Student: The target is a DUF4890 domain-containing protein from Chitinophagaceae.

Target sequence: MKRVLLWLMLLLSGLATRVNAQDLQKMQQRQKAAIQSAFRKKQVTPKEYYKLQEEQEVIRKAMERAKADDYLSPKEQNEIYGKLQRAEKRLRKYKTNREVY

Starting nanobody: QVQLVESGGGLVQAGGSLRLSCAVSGRTSSIIVVGWFRQAPGKEREFVAGIFWKDGLTYVADSAKGRFTISRDNAKNSVYLQMDSLKPEDTALYYCAALTKEGLDSSDGKKGFDYWGQGTQVTVSS

The two are predicted to dock like this:
């Protein structure tokens, strides 16, 4: 019962995750601010900070390539959104993994 | 296979300036980031500034922001730390370090930068 409801919610969530390029850019800007804040607060190490920054550059390039067509397809939007979700998860992991400088 | 040699340290009066140099050699094509770290006696090593090897994007830690500038000479494999308005609390052993593509891609950032220089002493007197 719960597993079926989770699958249905994931399906609906997938449909609801279609976003335009402006929304994706705004999401990335918030993530970049969170990464900077975590680094200033020493919640992530310098190496972790640079891993996250490389990941942000991949996302920026993906959005730039998609905009070159003057249209973000639903597939492109979902791929970029997936990259943003993975980056968010990595930041949370680094903030709690007890790594030292 | 990356070697880093710091130079330019010394004794300077508070309010003065100093420029540190980091000569980078070896397999420089694998370098993603070069950074400066410092360690004062009895304190933990801290990150000061970093620069992306390819595009030159920089970061300067809050304790040094507005006073220190990191840069790279494209024609020379050298990275510089320009240190202005120096304070006694800037006294430390300064290290240059490199983060490589291999280091970045290995386990989840559990290790620090891959290659380190021997350090250069900076002493700021009142």
């Amino acid at each position: 019962m719960k597993r079926v409801l989770l699958w249905l919610m994931l399906l609906l969530s997938g449909l609801a995750t279609r976003v335009n390029a402006q929304d994706l850019q705004k999401m990335q800007q918030r993530q970049k601010a969170a990464i900077q804040s975590a680094f200033r607060k020493k919640q992530v190490t310098p190496k972790e900070y640079y891993k996250l920054q490389e990941e942000q550059e991949v996302i920026r390039k993906a959005m730039e390539r998609a905009k070159a067509d003057d249209y973000l397809s639903p597939k492109e939007q979902n791929e970029i959104y997936g990259k943003l979700q993975r980056a968010e998860k990595r930041l949370r992991k680094y903030k709690t993994n007890r790594e030292v400088y | 296979q990356v070697q880093l040699v710091e130079s330019g340290g010394g004794l300077v009066q508070a309010g003065g300036s100093l420029r540190l140099s980091c000569a980078v050699s070896g397999r420089t094509s694998s370098i993603i980031v070069v950074g400066w770290f410092r360690q004062a006696p009895g304190k933990e090593r801290e990150f000061v500034a970093g620069i992306f090897w390819k595009d030159g994007l920089t970061y300067v830690a809050d304790s040094a922001k507005g006073r220190f500038t990191i840069s790279r000479d494209n024609a020379k494999n050298s990275v510089y730390l320009q240190m202005d308005s120096l304070k006694p609390e800037d006294t430390a052993l300064y290290y240059c370090a490199a983060l490589t593509k291999e280091g970045l891609d290995s386990s989840d950032g559990k290790k620090g930068f891959d290659y380190w220089g021997q350090g250069t002493q900076v002493t700021v007197s009142s």

Every outcome and structure here is a computed prediction, untested by experiment.

What do S29F and D108G do, numbering sequentially along each chain?

Tutor: That candidate ranks lower than the start. CDR1 position 29 stays clear of the target, and Gly108 in CDR3 only grazes target Lys47. The nanobody shifts and its Lys110 leaves target Glu99, perhaps because glycine loosens the loop.

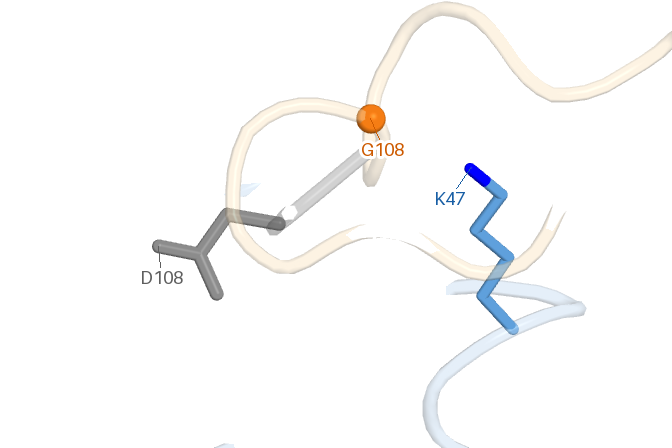
D108G near target Lys47, with the old binder overlaid on the new pose; old side chains are gray, new ones orange and target residues blue. Here and below, any dashes link polar atoms that lie close in one sampled model; some don't hold up in repeat predictions, and the text doesn't count them.

Student: What about L57S with K111D?

Tutor: The ranking is about level, so the start remains the current lead. CDR2 position 57 has no lasting contact either way. In CDR3, Asp111 loses the backbone hydrogen bond Lys111 makes to target Lys47, suggesting that bond is dispensable.

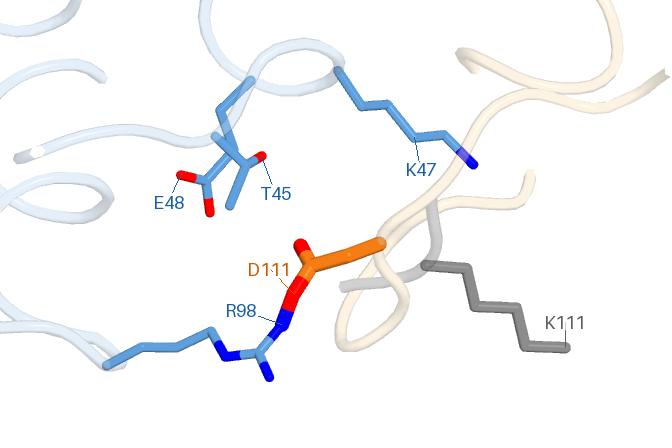
K111D with target Thr45, Lys47, Glu48 and Arg98.

Student: And G50I, F52N and G109Y?

Tutor: Predicted affinity is lower. In CDR2, Ile50 gains contact with target Phe39 and Tyr50, while Tyr109 in CDR3 reaches target Tyr94. But binder Phe52 lies against target Tyr50 and Gln53, and asparagine only brushes Tyr50. Losing that ring may outweigh the gains.

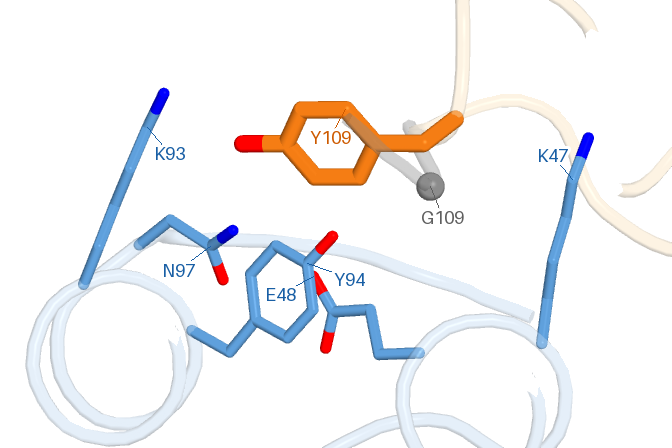
G109Y with target Lys47, Glu48, Lys93, Tyr94 and Asn97.

Student: How do I32L, S106A and D108A fare?

Tutor: They rank far lower, with no reliable complex predicted. In the lead, Ile32 skims target Glu54, Ser106 skims target Lys47, and Asp108 has no lasting partner. Such light contacts don't explain the drop.

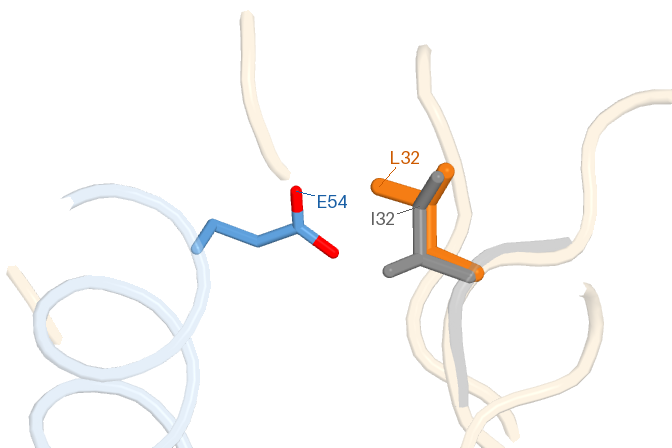
I32L by target Glu54, with the variant overlaid on the earlier pose.

Student: Suppose we take K54E, D108K and G112Y.

Tutor: That is expected to be a much weaker binder, and its placement is uncertain. Of the original residues, only Gly112 touches the target, lightly, at Lys47. Tyrosine may crowd that spot, and the new Glu54 in CDR2 may be repelled by the target's own Glu54.

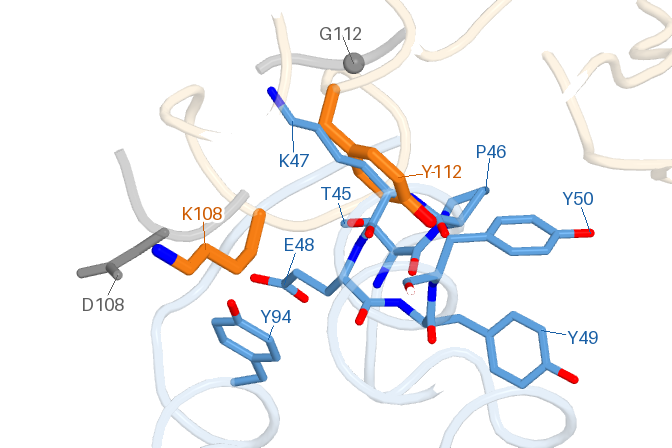
D108K and G112Y overlaid on the earlier pose, with target Thr45 through Tyr50 and Tyr94.

Student: What happens with K111R and G112A?

Tutor: The pair is inferior by the score. Arg111 keeps the charge but trades the backbone bond to target Lys47 for a faint touch on target Tyr101. Ala112 makes no lasting contact, and binder Lys110 leaves target Glu99. Replacing glycine may reshape CDR3.

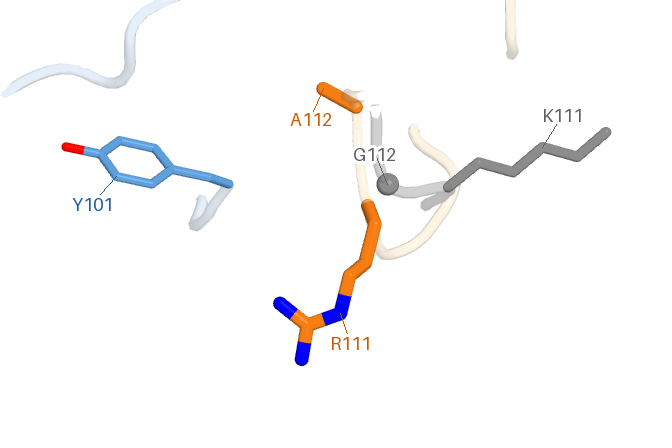
K111R and G112A with target Tyr101, the old binder overlaid on the new pose.

Student: How about G50L with G103E?

Tutor: Predicted affinity is far lower, and no trustworthy pose emerges. Binder Gly50 sits just beside target Tyr50, where leucine may lack room. Gly103 in CDR3 bonds through its backbone to target Lys47, which glutamate could disturb despite its complementary charge.

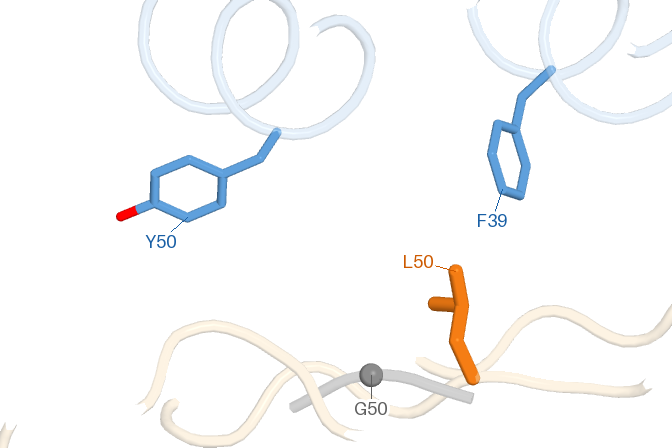
G50L with target Phe39 and Tyr50.

Student: And Y59M with D105S?

Tutor: This candidate ranks lower. Tyr59 in CDR2 rests against target Phe39 and Tyr49. In a shifted complex, methionine keeps Phe39 but swaps Tyr49 for Pro46 and Tyr101. Ser105 loses aspartate's light contact with target Lys51. A flat ring may suit that aromatic patch better than a flexible chain.

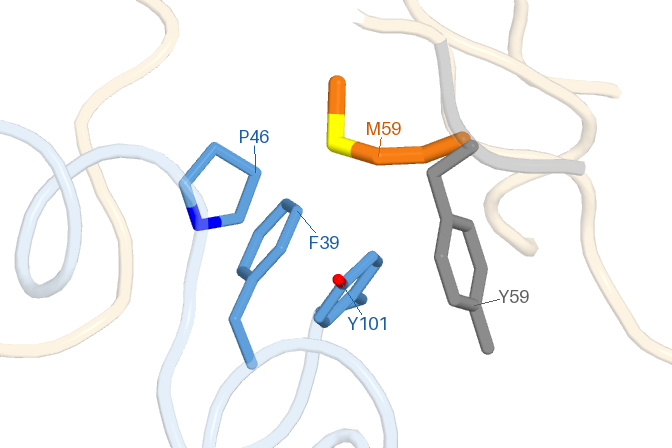
Y59M with target Phe39, Pro46 and Tyr101, the old binder overlaid on the new pose.

Student: What comes of G50Q, S106D and G109E?

Tutor: They are far inferior by the score, with no dependable docking. Binder Ser106 and Gly109 both skim target Lys47, but Gly109 also borders target Glu48 and Glu99, which could repel an acid. Glutamine at 50 again adds bulk beside target Tyr50.

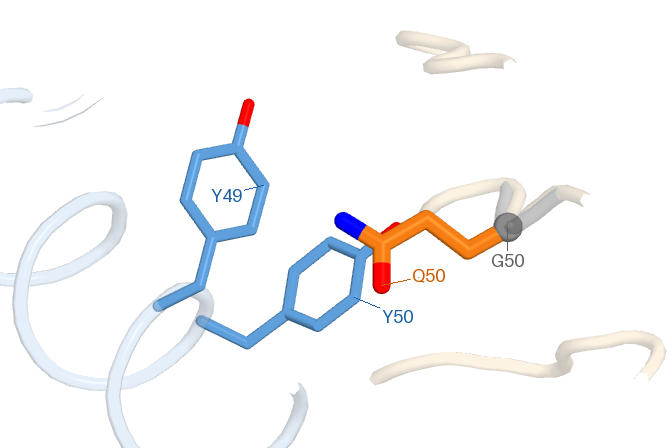
G50Q by target Tyr49 and Tyr50, with the variant overlaid on the earlier pose.

Student: Where do F52P, Y59R and F113D land?

Tutor: They rank far lower, and the complex is unresolved. Three contacting rings go at once, including CDR3's Phe113, which covers target Pro46, Lys47 and Tyr50. Proline and two charged residues probably match this largely nonpolar surface poorly.

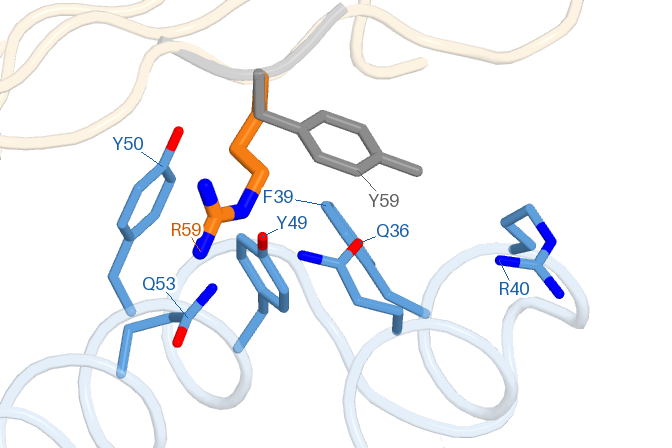
Y59R overlaid on the earlier pose, with target Gln36, Phe39, Arg40, Tyr49, Tyr50 and Gln53.

Student: What about G103Q, K110R and K111Y?

Tutor: Predicted affinity is essentially unchanged, so the lead stays. Gln103 keeps the backbone bond to target Lys47, so glycine isn't required there. As the nanobody repositions, Arg110 and Tyr111 give up target Glu99 and Lys47, respectively, and both lean on target Tyr101, apparently an even exchange.

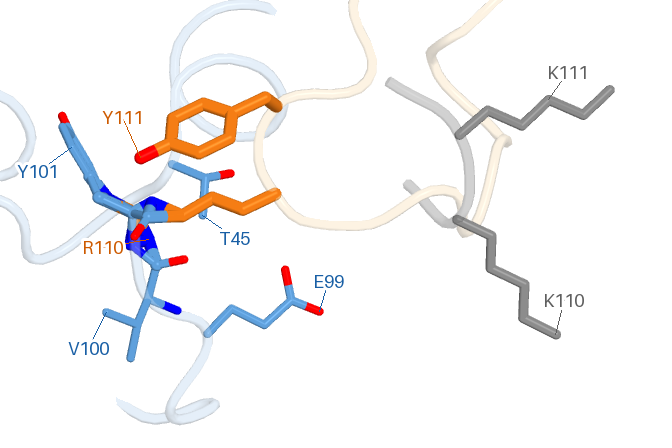
K110R and K111Y with target Thr45, Glu99, Val100 and Tyr101, the old binder overlaid on the new pose.

Student: And V33E, L99Q and L104Y?

Tutor: A much weaker binder is expected, with no convincing pose. In the lead, CDR1's Val33 meets target Tyr50, while CDR3's Leu99 meets target Lys47 and Leu104 meets target Lys51 and Glu54. Those charged side chains have nonpolar stems, which plausibly suit leucine better than polar or bulkier replacements.

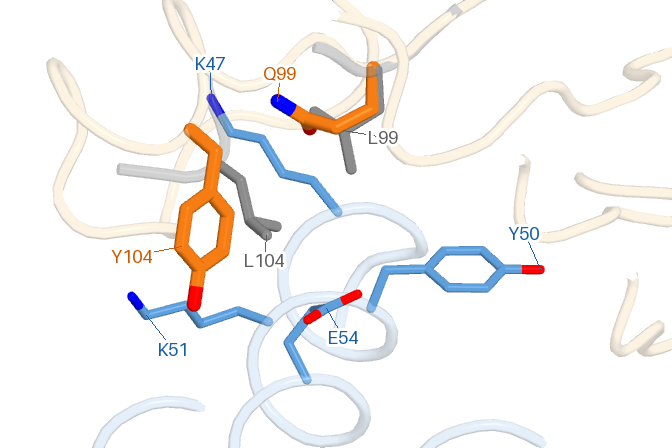
L104Y and L99Q overlaid on the earlier pose, with target Lys47, Tyr50, Lys51 and Glu54.

Student: How do F52I, G103A and G109Y do?

Tutor: The candidate ranks far lower and cannot be placed reliably. Isoleucine is hydrophobic but lacks the flat face Phe52 offers target Tyr50 and Gln53. That is a plausible cause, though both replaced glycines lie near target Lys47 and could contribute.

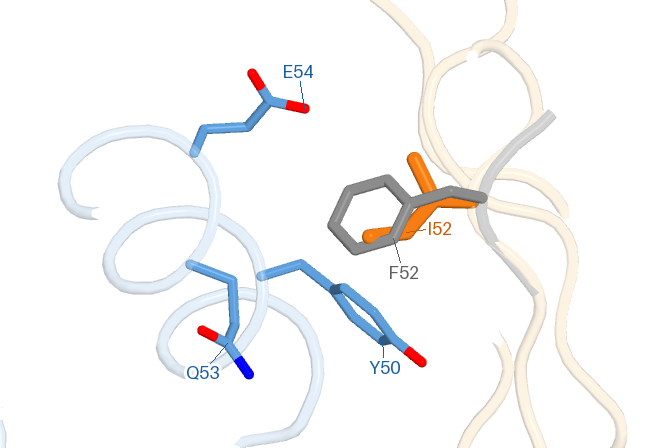
F52I overlaid on the earlier pose, with target Tyr50, Gln53 and Glu54.

Student: What of V33N with F52V?

Tutor: Predicted affinity is far lower, again without a credible complex. Both original residues press against target Tyr50. Making one polar and shrinking the other probably leaves that ring poorly covered.

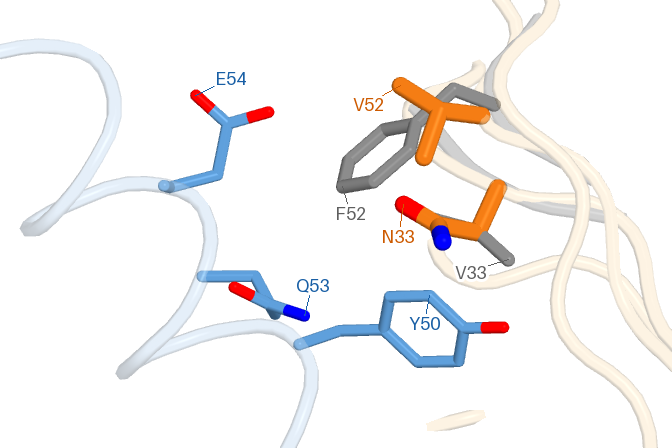
F52V and V33N overlaid on the earlier pose, with target Tyr50, Gln53 and Glu54.

Student: And G103S, D108N and F113M?

Tutor: By the score they roughly tie with the lead, which stays. Ser103 only grazes target Lys47, Asn108 remains clear, and Met113 loses phenylalanine's contacts. The nanobody resettles, and its framework Phe47 gains target Tyr101, which may compensate.

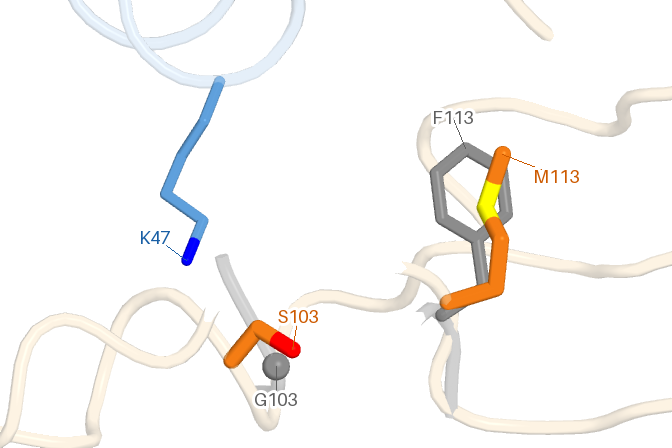
F113M and G103S with target Lys47, the old binder overlaid on the new pose.

Student: What do V33A and K111D give?

Tutor: This candidate ranks higher and becomes the current lead, carrying both mutations forward. Ala33 still meets target Tyr50, while Asp111 drops the backbone bond to target Lys47. The nanobody shifts, losing target Glu99, but CDR2 engages more: Ile51 makes a backbone hydrogen bond to target Tyr50, Phe52 reaches target Glu57, and Lys54 forms a salt bridge with target Glu54. Since K111D changes little when paired with L57S, I suspect the smaller alanine lets CDR2 settle closer, though V33A is never tested alone.

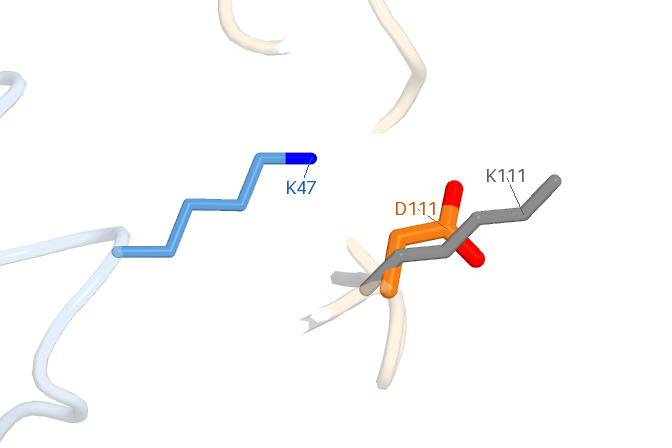
K111D with target Lys47.

Student: From there, what about A33S and L57F?

Tutor: The result is inferior to the new lead by the score. Leu57 only brushes the target, whereas Phe57 lies against its Phe39 and Tyr49. But Ser33 loses target Tyr50, and the nanobody moves so that framework Phe37 and Phe47 both leave target Pro46, and Phe47 leaves target Phe39. The added ring may displace a better fit.

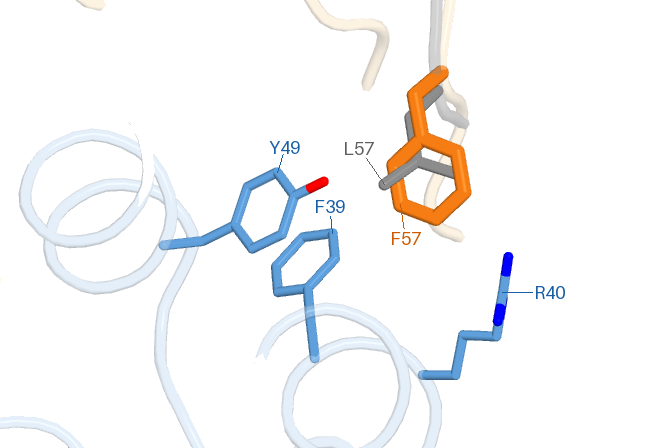
L57F with target Phe39, Arg40 and Tyr49, the old binder overlaid on the new pose.

Student: And I51T, L99M and G103E?

Tutor: That is expected to be a much weaker binder. Met99 keeps target Lys47 and adds Pro46, but Thr51 and Glu103 lose their backbone bonds to target Tyr50 and Lys47. Binder Ala33, Phe37 and Phe47 also shed contacts as the complex rearranges. Backbone bonds probably depend on loop shape, which side chains can alter.

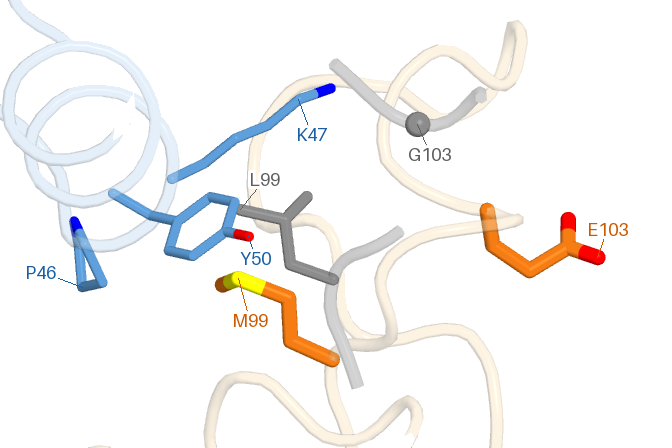
L99M and G103E with target Pro46, Lys47 and Tyr50.

Student: How do L57S, D108G and K110Y compare?

Tutor: Predicted affinity is higher, and all three are kept. Leu57 brushes target Gln36, Tyr49 and Gln53, and serine brushes only Gln53. Positions 108 and 110 have no lasting contact before or after, so the contacts don't explain the gain.

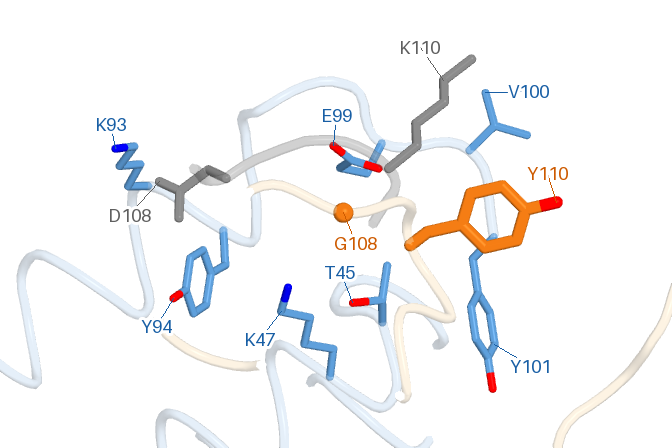
K110Y and D108G with target Thr45, Lys47, Lys93, Tyr94, Glu99, Val100 and Tyr101.

Student: Which design is best overall, and what does this target want?

Tutor: That last candidate, carrying V33A, L57S, D108G, K110Y and K111D, ranks far higher than the start, with a confidently predicted interface.

Final sequence: QVQLVESGGGLVQAGGSLRLSCAVSGRTSSIIAVGWFRQAPGKEREFVAGIFWKDGSTYVADSAKGRFTISRDNAKNSVYLQMDSLKPEDTALYYCAALTKEGLDSSGGYDGFDYWGQGTQVTVSS

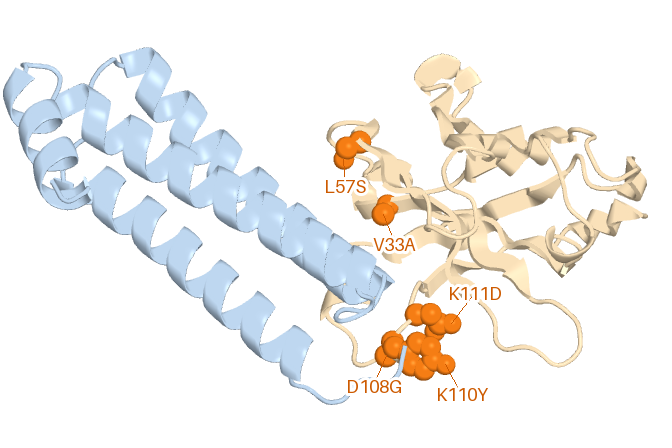
The whole final complex, with the target pale blue, the binder pale orange and side chains that differ from the start as orange spheres.

Tutor: The predictions favor aromatic cover over the target's helical face. Binder Phe52 spans target Tyr50, Gln53, Glu54 and Glu57, and every candidate replacing it ranks lower, though always with other mutations. Tyr59 covers target Phe39 and Tyr49 and hydrogen-bonds to the backbone of target Arg40. Phe37, Phe47 and the more replaceable Phe113 surround target Pro46.

Beside target Tyr50, they favor small residues, namely binder Ala33 and Gly50, along with Ile51's backbone bond. Binder Leu99 and Leu104 suit target Lys47 and Lys51, the backbones of Gly103 and Ser106 bond to that Lys47, and binder Lys54 pairs with target Glu54.

They count against polar residues at binder position 33, bulk at 50, glutamate at 103 and losing the ring at 52 or 59. Extra contacts also seem a poor bargain when they pull the framework phenylalanines off the target.